# Designing a minibinder against indole-3-glycerol-phosphate synthase

The target is indole-3-glycerol-phosphate synthase from Campylobacterota, an enzyme of tryptophan biosynthesis. The sequence shown may be one domain of it.

Target sequence: MLIFGHPKIPAPSFYRVENKEQIVSTPPNSIVRFAFDFEILRYCQENGIQVAVEIANVKEAVYANALQASFLLCSLPLAKEVQKIAENYLFDAKVVAFIDERVIEKAIEAGIDGVFLTNQSRCD

Starting binder, 75 residues: MSLEEFLEEKPEKYAEVLEDYKAMKAAAERFAESGSEEDDKAFFKAFREYYRTLNSGPGREVLKAFKEKRQAAQA

Folding the sequences together gives this model.
């Protein structure tokens, strides 16, 4: 299982952008992250830029994968649904759920490709 | 290895899956450019055809072989 957002686990950096013009400011080996947007997806595909797409539903998942996204980022409930589709349609994109680290066992049991840890309130 | 790279290793053997996969991808690219309802419907038609082909005899061989290749790559 892939793990993002853990301070002690090495992982590629996601650089979030709001539009395609901001991509010029990202490092050349970075993964560009954005909320599902056809213009940004099309631009990244045409330029060979690796992307992580924040998706809200299955329709966005299938389009993002067909447009060669590397990662599909979503809530755990949606990730469980999308993972089944990804397996049945042989997606190259990896399904990644935003979770609190305290519930990581639920993500492991769900059999999803990865997690992005969002435990910002952890004080220990 | 991507699915397309896997299919291209034996393009005659995997022709039906490769053709439908490329058609689906091209339809997604067309809709991304046009935004039209017609192209959206065309993508989902191509997506359903790709799914149907994956559930055919040849397609199930691709599913099995590619999943085995992905498992071996994790080792």
């Amino acid at each position: 299982m892939l793990i993002f957002g853990h301070p002690k686990i090495p992982a590629p950096s996601f650089y979030r952008v709001e539009n395609k013009e901001q991509i010029v400011s990202t490092p050349p080996n970075s993964i560009v992250r954005f909320a599902f947007d056809f213009e940004i997806l099309r631009y990244c595909q045409e330029n060979g830029i690796q992307v992580a797409v924040e998706i809200a539903n299955v329709k966005e998942a299938v389009y993002a994968n067909a447009l060669q996204a590397s990662f599909l980022l979503c809530s755990l409930p949606l990730a469980k649904e999308v993972q089944k589709i990804a397996e049945n349609y042989l997606f190259d994109a990896k399904v990644v759920a935003f979770i609190d680290e305290r519930v990581i066992e639920k993500a492991i049991e769900a059999g999803i490709d990865g997690v992005f840890l969002t435990n910002q309130s952890r004080c220990d | 290895m991507s699915l397309e790279e896997f299919l291209e290793e034996k393009p005659e053997k995997y022709a039906e899956v490769l053709e439908d996969y490329k058609a689906m991808k091209a339809a997604a690219e067309r809709f991304a450019e046009s935004g039209s309802e017609e192209d959206d419907k065309a993508f989902f038609k191509a997506f359903r055809e790709y799914y149907r082909t994956l559930n055919s005899g040849p397609g199930r061989e691709v599913l099995k072989a590619f999943k085995e290749k992905r498992q071996a790559a994790q080792a």

The target's site includes a largely hydrophobic helical face (F38, V62, Y63, A66, L67), bordered by R42 and K59, and a stretch where Y89 leads into a loop carrying L90 and D92. All structures and outcomes here come from computation, not laboratory measurement. Mutations are always in the binder, and each variant builds on the current lead, initially the starting design.

## Variant 1: F47→D, Y51→T, F66→W

Binder F47 rests against target V62 and Y89, Y51 against Y89, and F66 against L90. What follows when they become aspartate, threonine and tryptophan?

Prediction: Binding is predicted to be much weaker, and no reliable pose emerges. Small polar side chains probably leave target Y89 without its aromatic cover.

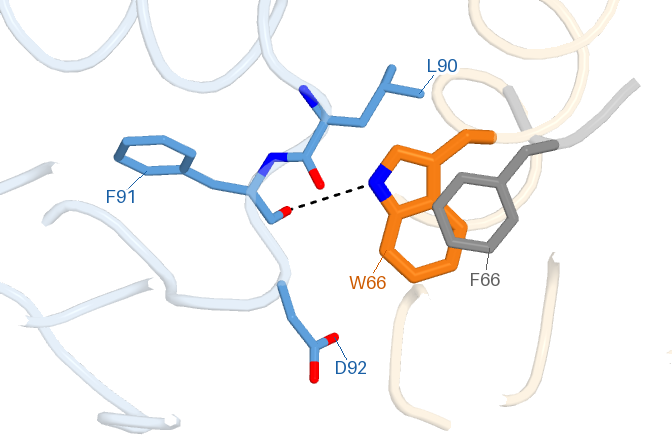
F66→W near target L90, F91 and D92, with the old side chain gray, the new one orange and target residues blue. Here and below, any dashes link polar atoms that lie close in one sampled model; only those that persist from model to model count as bonds in the text.

## Variant 2: E29→V, F44→W, K67→R

Binder E29 hydrogen-bonds to target Q45, F44 lies against K59 and Y63, and K67 touches L90 while bonding to E87's backbone. How do valine, tryptophan and arginine compare?

Prediction: Predicted binding is stronger, making this the current lead. V29 meets target R42, and R67 keeps the backbone bond. W44 adds contact with target V62 and a hydrogen bond to Y63, so its larger ring may help, although binder D40 loses its salt bridge to K59.

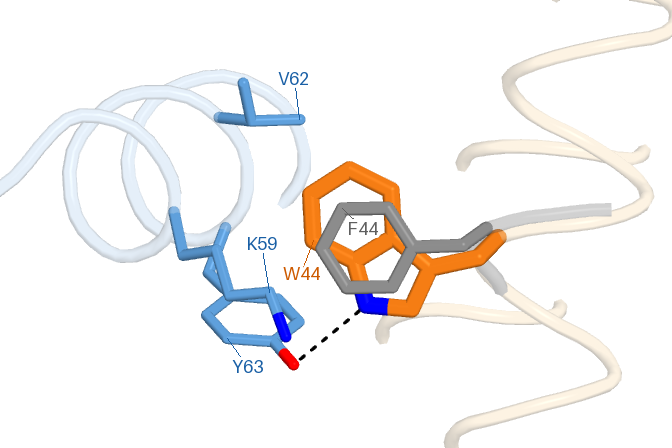
F44→W beside target K59, V62 and Y63.

## Variant 3: E33→D, L54→M, F66→W

Binder E33 forms a salt bridge with target R42, while L54 touches Y89 and F66 touches L90. What do a shorter acid, a flexible methionine and a larger ring do?

Prediction: They give weaker predicted binding. The salt bridge survives, and M54 joins W66 on target L90. Binder R67 and R70 lose hydrogen bonds to the target backbone, perhaps because crowding shifts their helix.

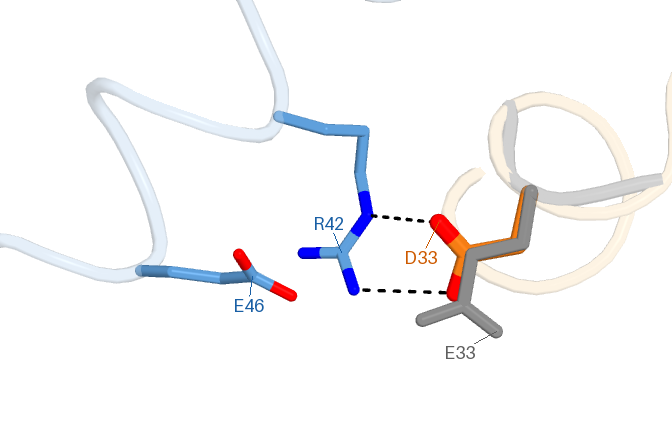
E33→D near target R42 and E46.

## Variant 4: K25→P, E33→F, Y50→E

Binder K25 grazes target A66 and Q68, E33 pairs with R42, and Y50 lies against Y89 and bonds to its backbone. What happens with proline, phenylalanine and glutamate?

Prediction: Predicted binding is far weaker, with no dependable placement of the binder. Proline may disrupt helix 2, and glutamate cannot reproduce tyrosine's ring or donor hydroxyl.

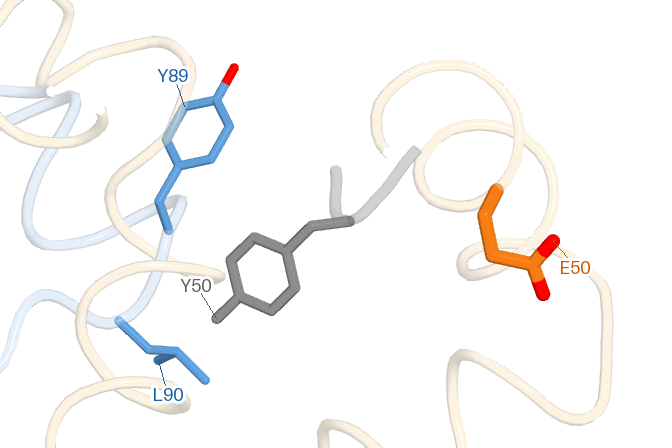
Y50→E near target Y89 and L90, with the variant laid onto the earlier design's pose.

## Variant 5: F31→L, E33→R, R70→D

Binder F31 touches target F38 and Y63, E33 pairs with R42, and R70 bonds to D92 and F91's backbone. How much do a leucine and two charge reversals matter?

Prediction: Predicted binding is about the same, and the current lead stays. L31 keeps the ring's partners, R33 lies against target R42 despite their like charges, and D70 makes no lasting contact. Neither salt bridge appears essential.

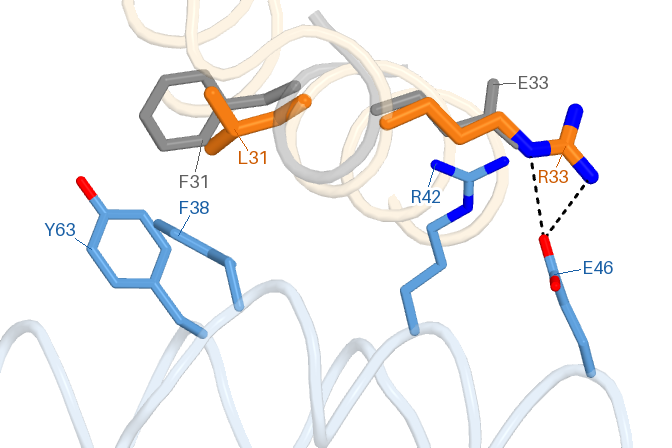
E33→R and F31→L with target F38, R42, E46 and Y63.

## Variant 6: F43→Y, F47→G, R67→L

Binder F43 sits against target V62, Y63 and A66, F47 spans V62 and Y89, and R67 bonds to E87's backbone. How do tyrosine, glycine and leucine fare?

Prediction: Much weaker binding is predicted, and the pose is uncertain. Glycine removes a central ring and tends to destabilize helices, though the other mutations may contribute.

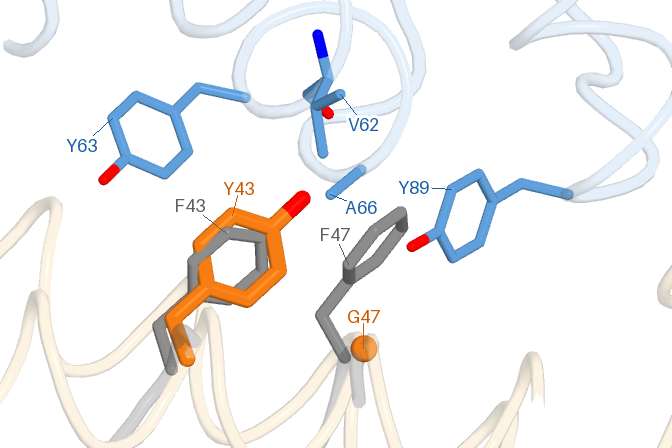
F43→Y and F47→G with target V62, Y63, A66 and Y89.

## Variant 7: F31→W, A32→E, R70→L

Binder F31 contacts target F38 and Y63, A32 contacts F38 and L67, and R70 bonds to F91 and D92. What comes of tryptophan, glutamate and leucine here?

Prediction: Predicted binding becomes far weaker, without a trustworthy pose. Since variant 5 tolerates losing R70, added bulk and charge near target F38 are likelier causes.

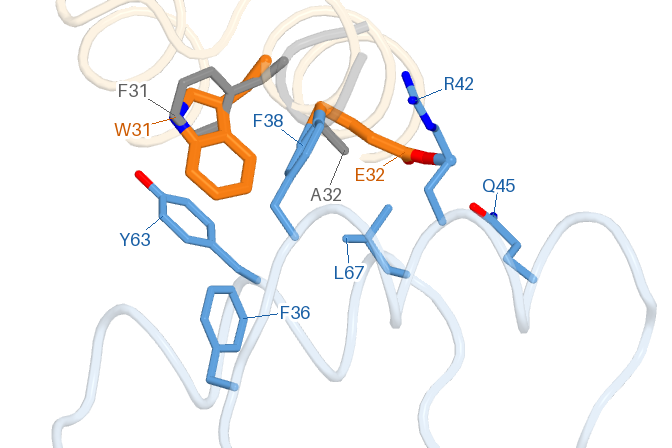
A32→E and F31→W among target F36, F38, R42, Q45, Y63 and L67.

## Variant 8: G35→Q, Q74→N

Neither binder G35, in a loop, nor Q74, in helix 4, steadily touches the target. Does changing them to glutamine and asparagine matter?

Prediction: Binding is predicted to be stronger, and this becomes the current lead. Q35 reaches target F38, plausibly extending the interface, while N74 finds no regular partner here. Binder A32 also gains contact with target R42.

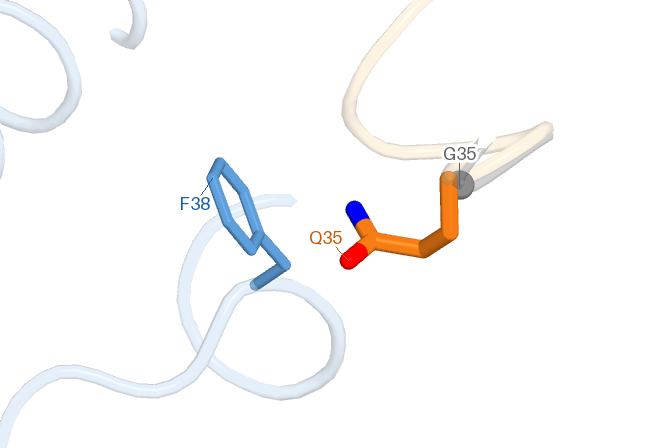
G35→Q beside target F38.

## Variant 9: L3→F, A28→L, E33→D

Binder L3 touches target L90 and bonds through its backbone to D92, A28 touches L67, and E33 pairs with R42. What if the first two grow and the acid shortens?

Prediction: The result is much weaker predicted binding and no settled pose. Leucine may not fit where alanine meets target L67, but its effect is not isolated.

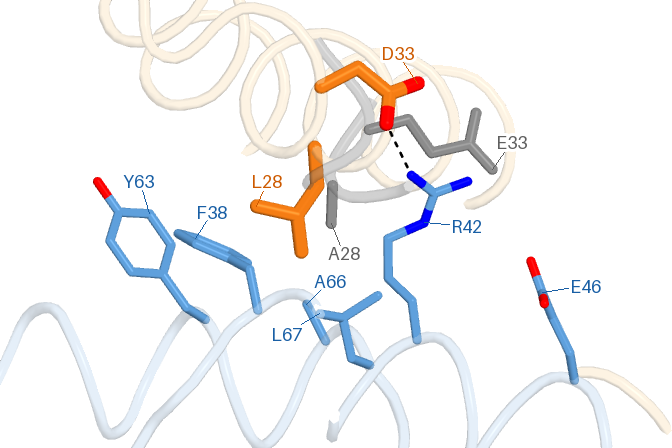
A28→L and E33→D with target F38, R42, E46, Y63, A66 and L67.

## Variant 10: E33→D, L63→A, K69→I

Binder E33 pairs with target R42 but lies near the acidic E46. Binder L63 touches target L90, and K69 has no steady partner. What do aspartate, alanine and isoleucine bring?

Prediction: Stronger predicted binding makes this the current lead. D33 keeps the salt bridge without sitting close to target E46, and A63 still touches L90, now joined by binder L54. Binder R70 trades its salt bridge with target D92 for hydrogen bonds to A93 and K94. Reduced repulsion or a resettled helix 4 may help, though E33→D also occurs in variants predicted to bind more weakly.

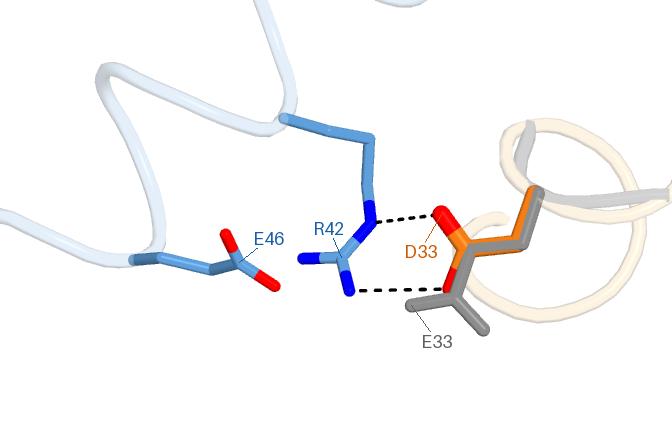
E33→D beside target R42 and E46.

## Variant 11: A28→E, A32→E, A73→M

Binder A28 meets target A66 and L67, A32 meets F38, R42 and L67, and A73 brushes L2 and K94. How does the site respond to two glutamates and a methionine?

Prediction: Predicted binding is far weaker, and the binder cannot be placed reliably. Burying long, charged side chains against target L67 is probably costly.

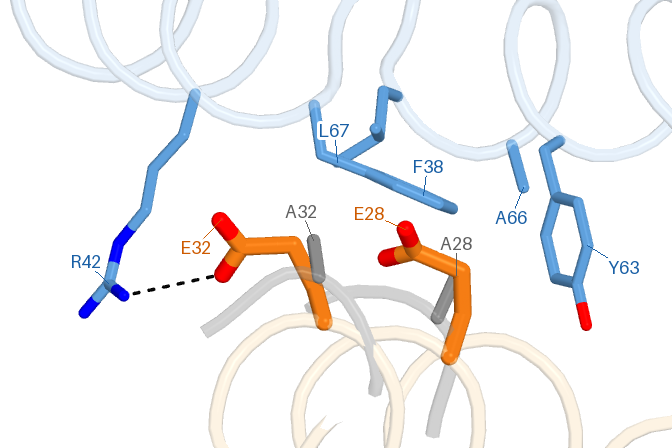
A32→E and A28→E with target F38, R42, Y63, A66 and L67.

## Variant 12: Q35→M, F43→L, L54→V

Binder Q35 touches target F38, F43 covers V62, Y63 and A66, and L54 spans Y89 and L90. What changes with methionine, leucine and valine?

Prediction: Weaker binding is expected. M35 retains target F38, but L43 reaches only Y63 and V54 only L90. The smaller side chains seem to underfill this surface.

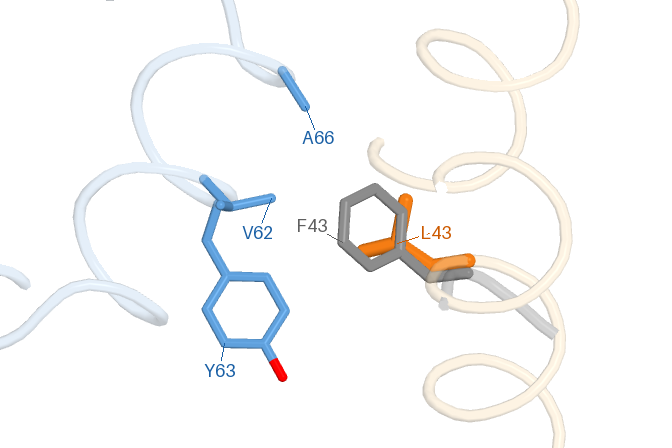
F43→L beside target V62, Y63 and A66.

## Variant 13: K25→D, A32→V, F66→V

Binder K25 skims target A66 and Q68, A32 sits among F38, R42 and L67, and F66 rests on L90. What is the effect of an aspartate and two valines?

Prediction: Predicted binding is much weaker. The valines keep the old partners and D25 remains peripheral, so their contacts explain little. Binder Q35 loses target F38 and binder Y21 loses a hydrogen bond to target D92, suggesting a shifted fit.

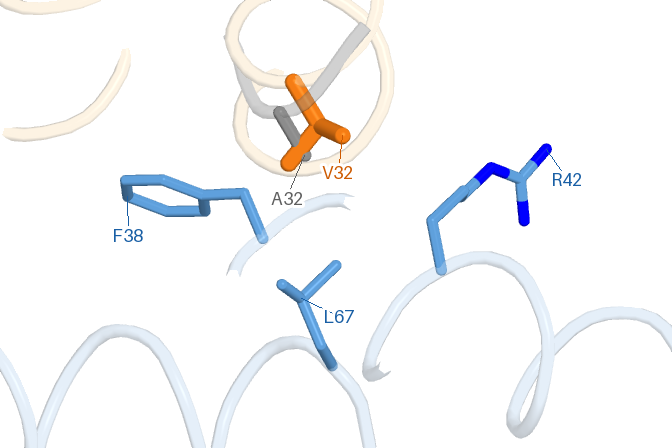
A32→V among target F38, R42 and L67.

## Variant 14: F47→K, F66→L

Binder F47 bridges target V62 and Y89, while F66 contacts L90. How do lysine and leucine compare with these rings?

Prediction: The variant shows weaker predicted binding. K47 keeps target V62 but loses Y89, and L66 only grazes L90. Reduced hydrophobic coverage is a likely reason.

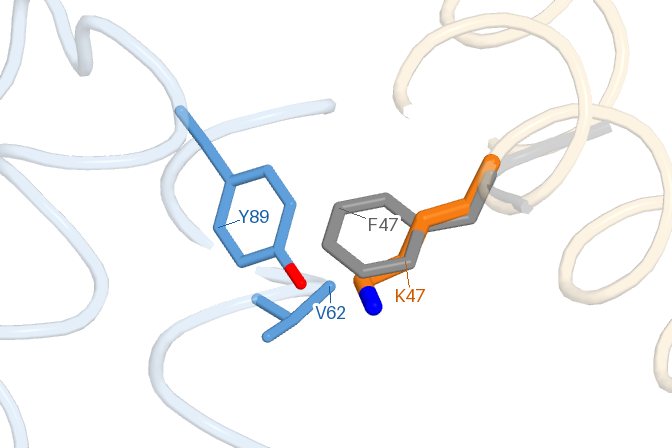
F47→K near target V62 and Y89.

## Variant 15: V29→H, Q35→D, F66→W

Binder V29, Q35 and F66 touch target R42, F38 and L90, respectively. Where do histidine, aspartate and tryptophan take the design?

Prediction: Modelled binding is weaker. H29 and W66 keep those partners, but D35 loses target F38 and binder Y50 no longer lies against Y89. A short acid probably suits the F38 ring poorly.

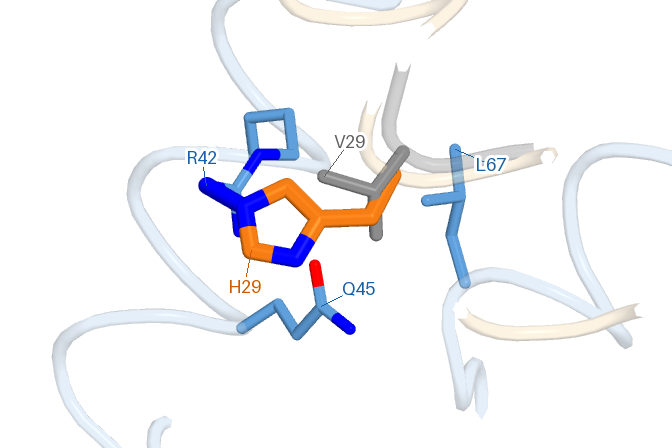
V29→H near target R42, Q45 and L67.

## Variant 16: L3→Y, D40→N, F47→Y

Binder L3 contacts target L90 and D92, D40 hydrogen-bonds to Y63, and F47 touches V62 and Y89. What results from two tyrosines and an asparagine?

Prediction: Predicted binding is weaker, although the mutated positions keep their contacts. Elsewhere, binder Y21, A63 and R70 lose interactions with target D92, L90 and A93, respectively. Which mutation is responsible is unclear.

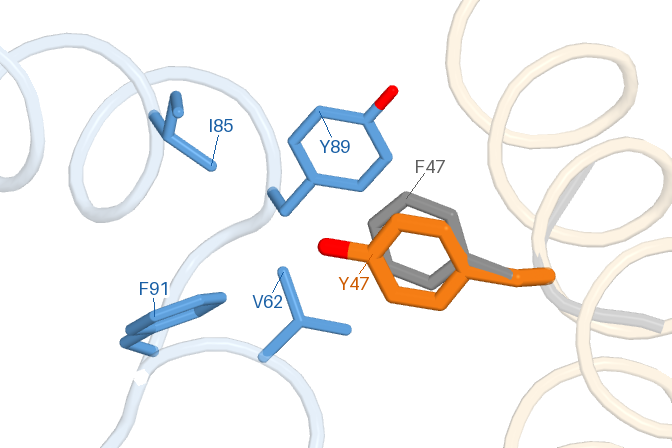
F47→Y among target V62, I85, Y89 and F91.

## The final design

Variant 10 is best overall, with much stronger predicted binding than the start. It carries E29→V, F44→W and K67→R from variant 2, G35→Q and Q74→N from variant 8, and its own E33→D, L63→A and K69→I.

Final sequence: MSLEEFLEEKPEKYAEVLEDYKAMKAAAVRFADSQSEEDDKAFWKAFREYYRTLNSGPGREVAKAFREIRQAANA

In its confidently modelled interface, binder R70 also forms a salt bridge with target D113, and N74 hydrogen-bonds to target M1, K94 and D113.

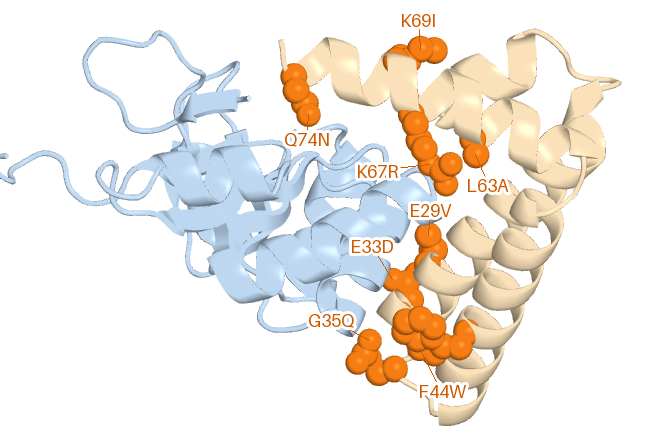
The final complex, with the target pale blue, the binder pale orange and side chains that differ from the start as orange spheres.

## What this target wants

Because mutations come in groups, preferences at single positions are inferences. The predictions favor an aromatic face on binder helix 3: F43 and W44 against target V62 and Y63, and F47, Y50 and Y51 around target Y89. Binder L3, L54 and F66 give target L90 hydrophobic cover. Every variant replacing F47 or F66 has weaker predicted binding, even with another aromatic.

On binder helix 2, the predictions favor small alanines at 28 and 32, facing target L67, and phenylalanine or leucine at 31, with Q35 in the next loop reaching target F38. Binder D33, R67 and R70 supply polar contacts at the edges, although the charges at 33 and 70 appear negotiable.

The predictions argue against bulk or charge at binder positions 28 and 32, proline within helix 2, and smaller or charged replacements for the rings of helix 3.